Side-chain replacements in a minibinder against a bacterial Aha1-like domain

The surface this binder covers is a mix of strands, loops and helices. Aromatic side chains and methionines give it much of its oily character, with acidic and other polar residues scattered among them. It belongs to a bacterial Activator of Hsp90 ATPase homologue 1/2-like C-terminal domain-containing protein. Every structure and binding outcome here is a computer prediction, with no measurement behind it.

The target sequence is: MTGSTSSAPFPMTSRVEAGKELILERVFRAPRELVFDAFSKAEHLSKWWAPRGWEISHCTVDFHPGGRWHYCMKCVDGSQGDFYGMESWGLGVYQEIDAPARIVYTDYFSDAEANINEALPPTRSTLTFETVEGGTKVVNRALYNSEEALKTVMDMGMLQGITETWDHLARYLESMHT

The starting binder, with 70 residues and three helices, is: EEEEEEEKRKELKRKIAKLIKELEKEGPSEEALKELIELMKELEKRSKGKSVFPWHMLIKVARWIDAVLQ

Co-folded model of the target and the binder:
Amino acid sequence: MTGSTSSAPFPMTSRVEAGKELILERVFRAPRELVFDAFSKAEHLSKWWAPRGWEISHCTVDFHPGGRWHYCMKCVDGSQGDFYGMESWGLGVYQEIDAPARIVYTDYFSDAEANINEALPPTRSTLTFETVEGGTKVVNRALYNSEEALKTVMDMGMLQGITETWDHLARYLESMHT
Amino acid sequence: EEEEEEEKRKELKRKIAKLIKELEKEGPSEEALKELIELMKELEKRSKGKSVFPWHMLIKVARWIDAVLQ
């Protein structure tokens, strides 16, 4: 069981701008190129991207503008009851890549055959990576379609889950860097 | 009683999982989505600050809200 590393001096912070843009920020103790790779390569994404109790059961990445990142998250934690065994398929389409500083992608829900679920509006995420003292500052800007939708899911604890996932990334990066 | 609360949480999870599968298969309806949100809030309340819902499930709910309630 992975424990929380309370020795990390740079926990994730968040804010909401104009009611619809969720901004996440964290400094990771790793060189920018390594942190960028962790967000861009299937071998890395498959190790940290999923929420606690879930794992990546499929992950392919075609890392160029217009390319696709197709993945499945599967609940492997029997203590989650009827959530156990659930699958969630996602598909990112890369819009802009300025390595190692910036990734812009549109995130969709999909099926296992990489068909986009057109009934659901996508979200757009902009990731930036900046070398700073102590490591790399990552900022994710995720634009939602409405204030009500974002507020509803924030009220249900979405940030706690994302924080745990970024804590996992921090531990993953440190395990590679040492 | 702990056993009674655990059974209540278990029942809520079952209902939530069923509604999510229904919405995924048939597409979002306003009635089903509102019921789902109510059940999810109740489960979160009974879980006393523990993270219950994986973040990707919540993102799907946000997108369903945008598709149906906007």
């Amino acid at each position: 069981m992975t424990g929380s590393t309370s020795s990390a001096p740079f926990p994730m912070t968040s804010r909401v701008e104009a009611g619809k843009e969720l901004i996440l920020e964290r400094v990771f103790r790793a060189p920018r190129e390594l942190v960028f790779d962790a967000f861009s390569k299937a071998e890395h994404l498959s190790k940290w991207w999923a929420p606690r109790g879930w794992e990546i059961s499929h992950c392919t990445v075609d890392f160029h503008p217009g390319g696709r990142w197709h993945y499945c998250m599967k609940c492997v934690d029997g203590s989650q009851g009827d959530f156990y065994g659930m699958e969630s398929w996602g598909l990112g389409v890369y819009q802009e890549i300025d390595a190692p500083a910036r990734i812009v992608y549109t995130d969709y829900f999909s099926d296992a055959e990489a068909n986009i679920n057109e009934a659901l509006p996508p979200t757009r995420s902009t990731l930036t990576f900046e070398t700073v003292e102590g490591g790399t500052k990552v900022v994710n800007r995720a634009l939602y379609n409405s204030e009500e939708a974002l507020k509803t899911v924030m009220d249900m604890g979405m940030l706690q889950g994302i924080t745990e996932t970024w804590d996992h990334l921090a531990r993953y990066l440190e395990s590679m860097h040492t | 009683e702990e056993e009674e609360e655990e059974e209540k949480r278990k029942e809520l999870k079952r209902k939530i999982a069923k509604l999510i599968k229904e919405l995924e298969k048939e597409g979002p309806s306003e009635e089903a989505l509102k019921e789902l949100i109510e059940l999810m809030k109740e489960l979160e309340k009974r879980s006393k600050g523990k993270s219950v819902f994986p973040w990707h499930m919540l993102i799907k709910v946000a997108r369903w809200i945008d598709a149906v309630l906007q």

I label the target's residues as such, and all others belong to the binder. The first helix lies against target D82 and F83, and the second meets target M156. The third runs from W55, next to target W49 and M73, to D66, next to target N145 and S146. Each mutant is built on the best design so far and compared with it. I call that design the baseline, and at the outset it is the starting sequence.

The E44Y mutant is predicted to bind the target more avidly than the baseline. In the second helix, E44 only grazes target D155 and M156, whereas tyrosine rests against both and reaches target G157. The likely benefit is a broad ring covering the methionine, along with the removal of a negative charge near an aspartate. Q70 loses its contacts with target S146 and E148, but the trade appears worthwhile, and Y44 joins the baseline.

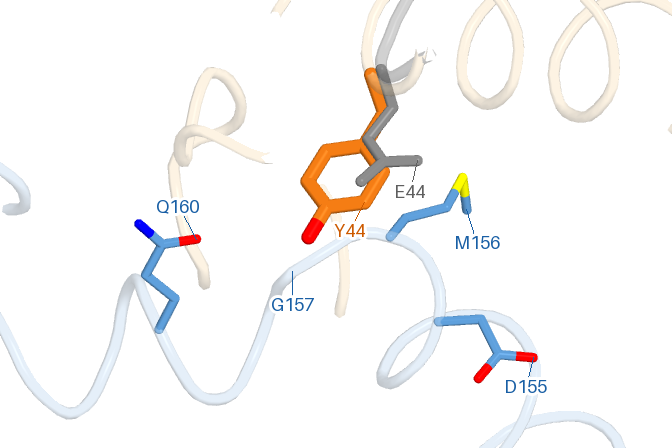
E44Y beside target D155, M156, G157 and Q160, with the old side chain in gray, the new one in orange and target residues in blue. These views use one predicted model apiece and draw its polar contacts as dashes; the text follows the consensus of the predictions, so the two can differ.

The S51Y variant is expected to bind about as well as the baseline. S51, in the loop before the third helix, touches target Q160 and hydrogen bonds to it through the backbone. Tyrosine instead contacts target R52 and G161, with a hydrogen bond to the backbone of that arginine. The exchange seems to be an even one, and serine stays.

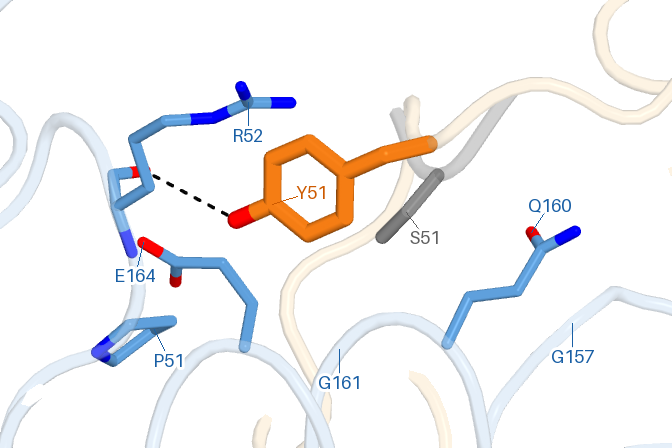
S51Y with target R52, Q160, G161 and their neighbors.

All told, the G49A and L58K double mutant binds more weakly in the model. Loop position 49 only brushes target Q160 with either residue. L58, in the third helix, nestles against target V153, M156 and M158. Lysine keeps the methionines and hydrogen bonds to the backbone of target M156, but loses target V153. A charge on this oily patch is the likelier problem, though the replacements are not separated. Neither is kept.

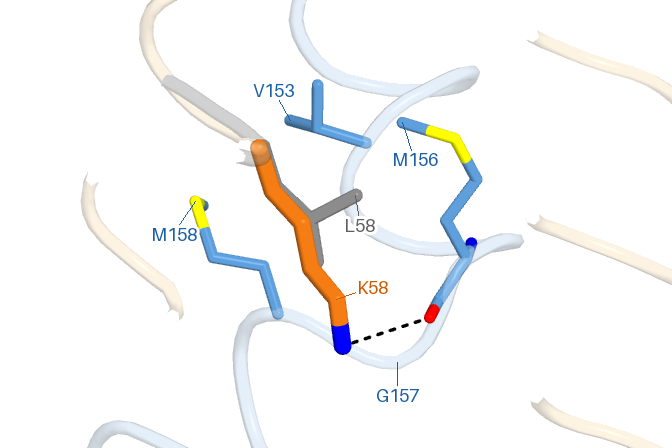
L58K with target V153, M156, G157 and M158.

With R14M, predicted affinity holds. R14, in the first helix, forms a salt bridge with target D82, and methionine keeps the contact without the charge pairing. That bridge seems to contribute little, as is common where water competes for charged groups. The baseline is unchanged.

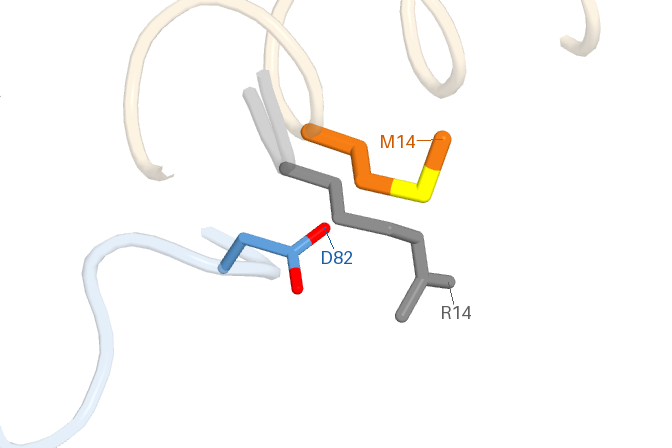
R14M next to target D82.

The computed effect of K41R and L69R together is positive. In the second helix, arginine at 41 leans on target M156 just as lysine does. Near the end of the third helix, L69 has no lasting partner on the target, while arginine forms a salt bridge with target E148. Elsewhere, I37 picks up target T152, M57 reaches target M86, and R63 meets target L120. The new charge pair is a tempting explanation, but neither replacement is tested alone. Both enter the baseline.

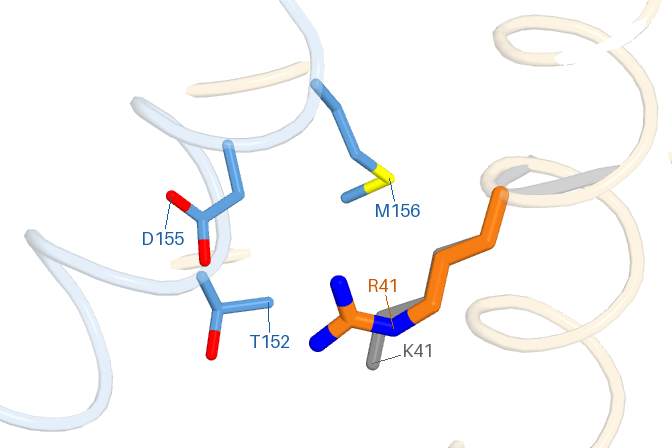
K41R with target T152, D155 and M156.

The V52E mutant is predicted to bind much as the baseline does. Valine and glutamate both make only glancing contact with target F83, so this loop position probably lies too far out for the charge to matter. V52 remains.

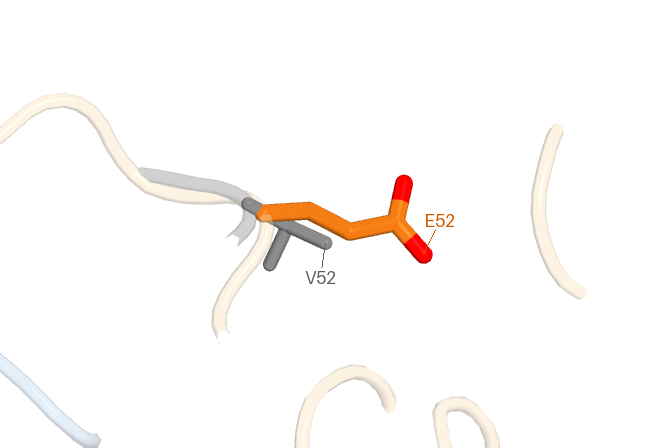
V52E, with no target residue near enough to be drawn.

The G49T and L58D variant is expected to bind less tightly than the baseline. Threonine at 49, like glycine, hardly meets target Q160. Aspartate at 58 still touches target M156 and M158 but falls short of target V153, and S51 loses its hold on target Q160. A short, charged side chain is plausibly a poor substitute for leucine here, although losing the flexible glycine could also contribute. Both replacements are dropped.

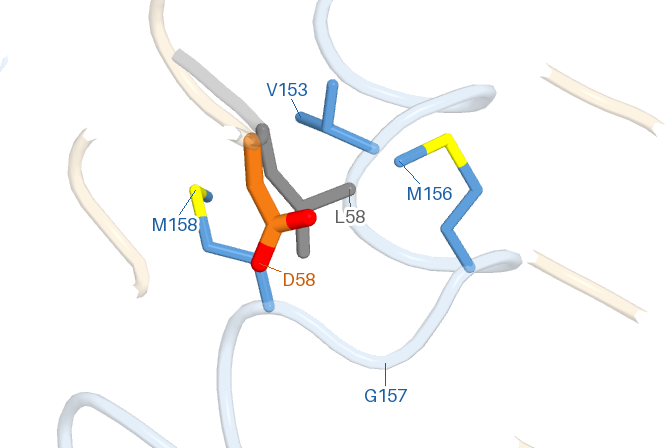
L58D with target V153, M156, G157 and M158.

Taken together, L58V and A62V make modelled binding far weaker. Valine at 58 retains target V153 and M156 but no longer reaches target M158. One helical turn along, A62 fits against target Y144, A149 and V153, and valine there trades target Y144 for target T152. Shrinking one side chain while enlarging its neighbor probably spoils a close fit, and valine is also less comfortable in a helix than either original residue. The blame cannot be divided, and the baseline stands.

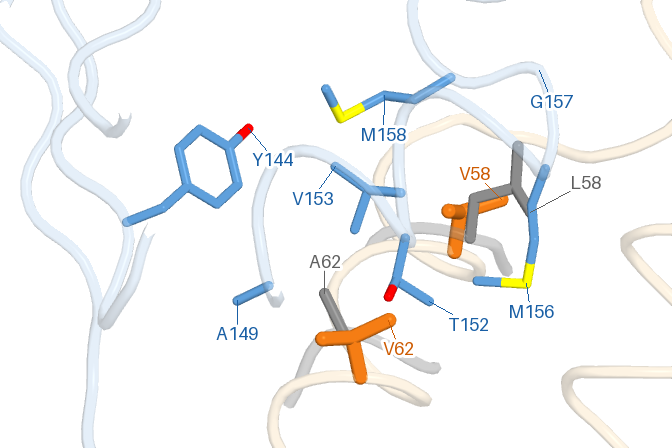
A62V and L58V with target Y144, A149, T152, V153, M156 and M158.

As a result of L58Y, predicted affinity decreases. Tyrosine keeps leucine's contacts with target V153, M156 and M158, adds target G157, and hydrogen bonds to the backbone of target M156. However, I20 loses target M86, F53 loses target M156, and S51 loses its backbone hydrogen bond to target Q160. The larger ring may be nudging the binder out of position. Every substitute at 58 so far is consistent with a site suited to leucine's size and shape as well as its oiliness, and L58 stays.

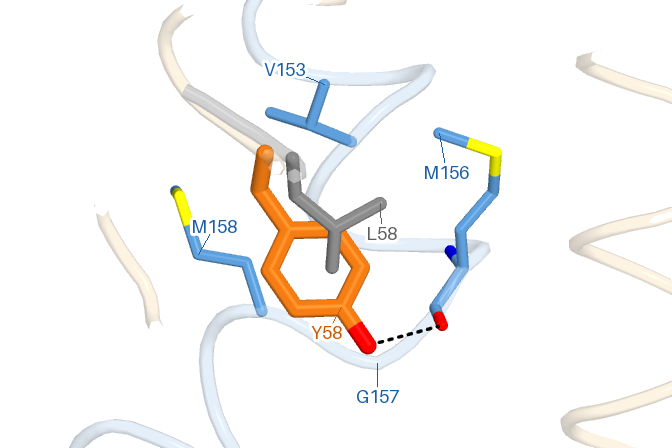
L58Y with target V153, M156, G157 and M158.

The computed effect of A17V on binding is neutral. In the first helix, alanine touches target D82 and F83, and valine extends that reach to target M86. Meanwhile, I16 slips off target F83 and I20 off target M86. The extra bulk seems merely to redistribute contact along the helix, so it is not adopted.

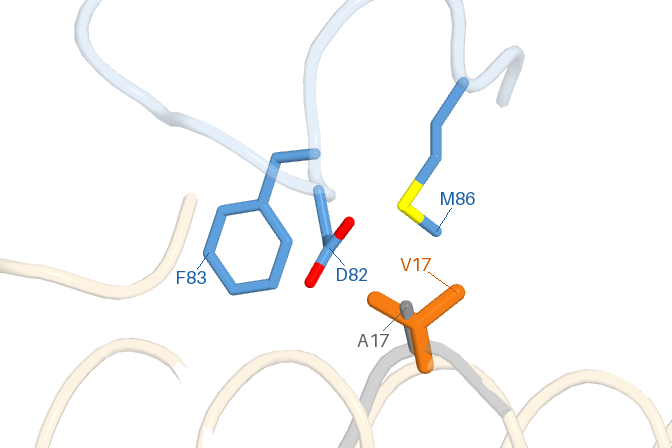
A17V with target D82, F83 and M86.

The S29K and I37V mutant is predicted to match the baseline. Loop position 29 has no consistent contact with the target as serine or lysine. In the second helix, I37 rests on target T152, while the shorter valine only skims it and target M156. That contact appears dispensable, and neither replacement is carried forward.

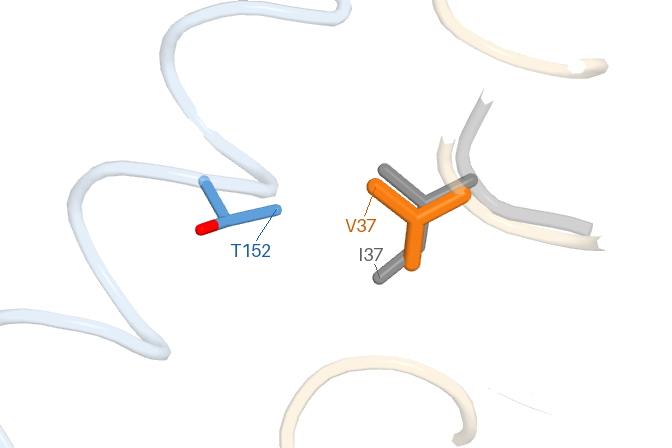
I37V beside target T152.

The A62V and I65V variant is expected to bind less tightly than the baseline. Valine at 62 again gives up target Y144 for target T152. Further along the third helix, I65 lies against target E148, A149 and T152, and valine there loses steady contact altogether. R41 moves from target M156 to a salt bridge with target D155, which evidently does not make up the difference. A62V has now appeared in two designs with weaker predicted binding, but never alone, so crowding at 62 remains an inference. The baseline keeps A62 and I65.

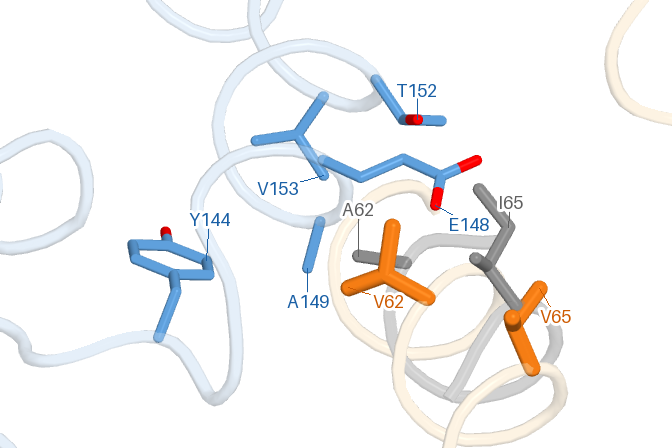
A62V and I65V with target Y144, E148, A149, T152 and V153.

Overall, the E24D variant binds no differently in the model. Neither acid at this first-helix position engages the target in any lasting way, so shortening it has little to disturb. E24 is retained.

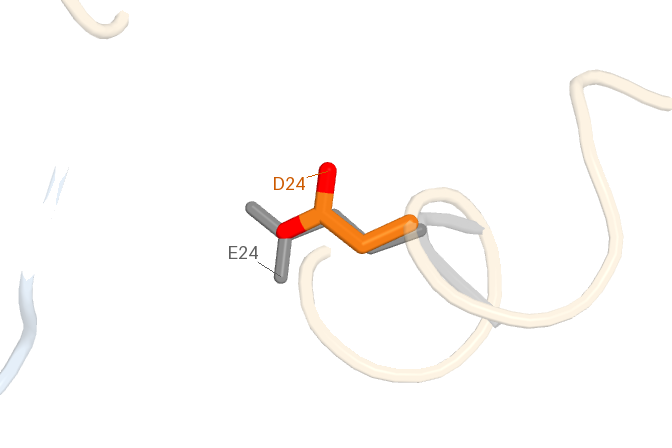
E24D, with no target residue close enough to show.

With S51P, predicted affinity holds steady. Proline still touches target Q160, but the backbone hydrogen bond goes, as one would expect for a residue with no amide hydrogen to donate. Like the tyrosine mutant, this suggests that the bond is optional. The baseline keeps serine.

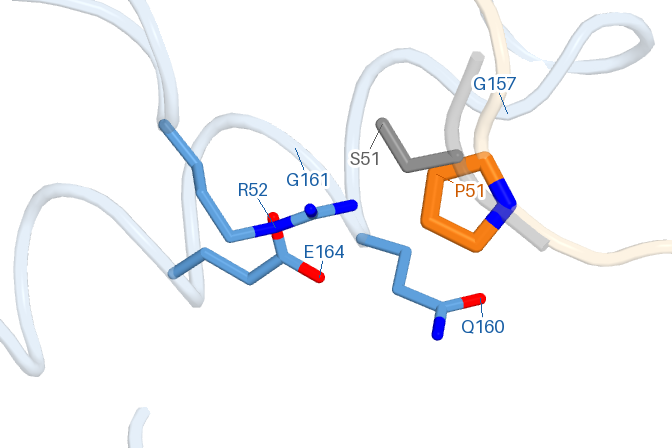
S51P with target R52, G157, Q160, G161 and E164.

The modelled effect of combining S51P with R69N is neutral. Proline behaves as before, and asparagine at 69 turns the salt bridge with target E148 into a hydrogen bond. Since S51P alone makes no clear difference, a full positive charge at 69 seems unnecessary, and a polar partner may be enough. The baseline does not change.

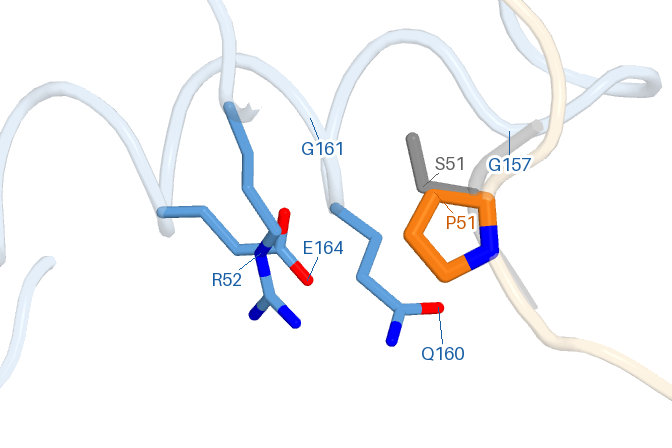
S51P, from the double mutant, with target R52, G157, Q160, G161 and E164.

The K60E mutant is predicted to bind less avidly than the baseline. Both side chains lie against target F109 from the third helix, but with glutamate, A62 loses target Y144 and R63 no longer rests against target T123. The contacts only partly explain the result. An aromatic face generally favors a positive neighbor over a negative one, and an acid may also be unwelcome near the pairing of R63 with target D107. K60 stays.

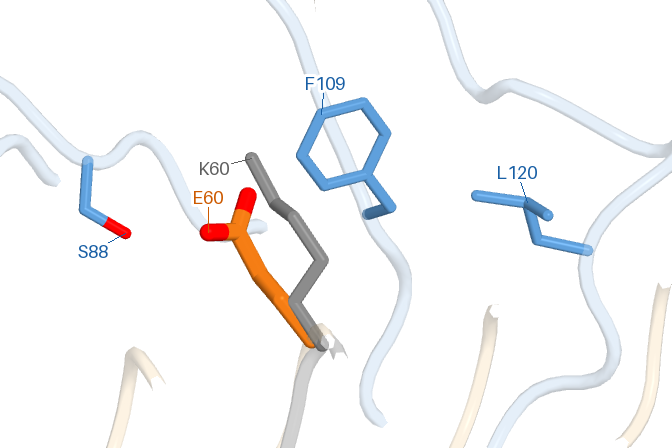
K60E with target S88, F109 and L120.

The P54S variant is expected to bind as well as the baseline. Just ahead of the third helix, serine touches target P51 and W54, as proline does. Both residues are compact and common where helices begin, which may explain the tolerance. Proline is kept.

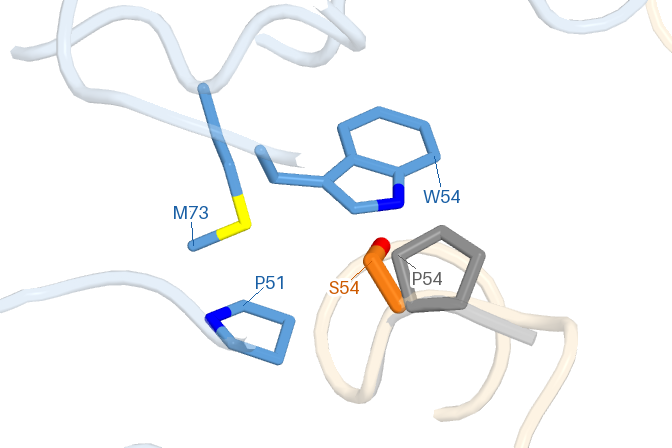
P54S with target P51, W54 and M73.

All told, the K10R and M57L variant is predicted to bind about the same. In the first helix, position 10 only grazes target D82 with either basic residue. In the third, M57 touches target F83 and M86, while leucine has no stable contact with the target. Losing those contacts costs surprisingly little, which suggests that they are secondary. Neither replacement is adopted.

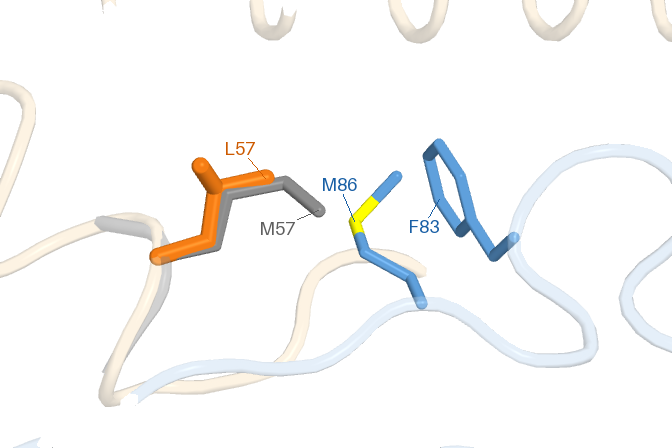
M57L with target F83 and M86.

The best design overall carries K41R, E44Y and L69R. Its predicted binding is far better than that of the starting binder, and its interface is modelled with confidence.

Its sequence is: EEEEEEEKRKELKRKIAKLIKELEKEGPSEEALKELIELMRELYKRSKGKSVFPWHMLIKVARWIDAVRQ

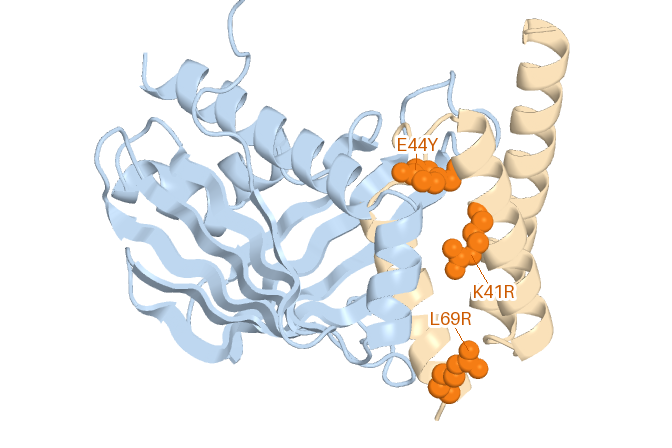
The final complex, with the target in pale blue, the binder in pale orange and the side chains that differ from the start as orange spheres.

The predictions favor a binder whose third helix fits this target closely. W55 sits among target W49, P51, M73 and I162 and hydrogen bonds to target T165, H56 hydrogen bonds to target Y71 and S88, and R63 forms a salt bridge with target D107. These look like anchors, although no mutant tests them. Position 58 does best with leucine against target V153, M156 and M158, and lysine is preferred to glutamate at 60, beside target F109. On the less direct evidence of double mutants, a small alanine suits 62 and the reach of isoleucine suits 65.

Around that core, the predictions favor tyrosine at 44 over target D155 to G157. They also favor arginines at 41 and 69 as a pair, though asparagine serves about as well opposite target E148. The tested positions in the first helix, and loop positions 51, 52 and 54, accept their replacements with little predicted gain or loss. The choices to avoid are a charge or a different size at 58, an acid at 60, and valine at 62 combined with a shorter side chain at 58 or 65.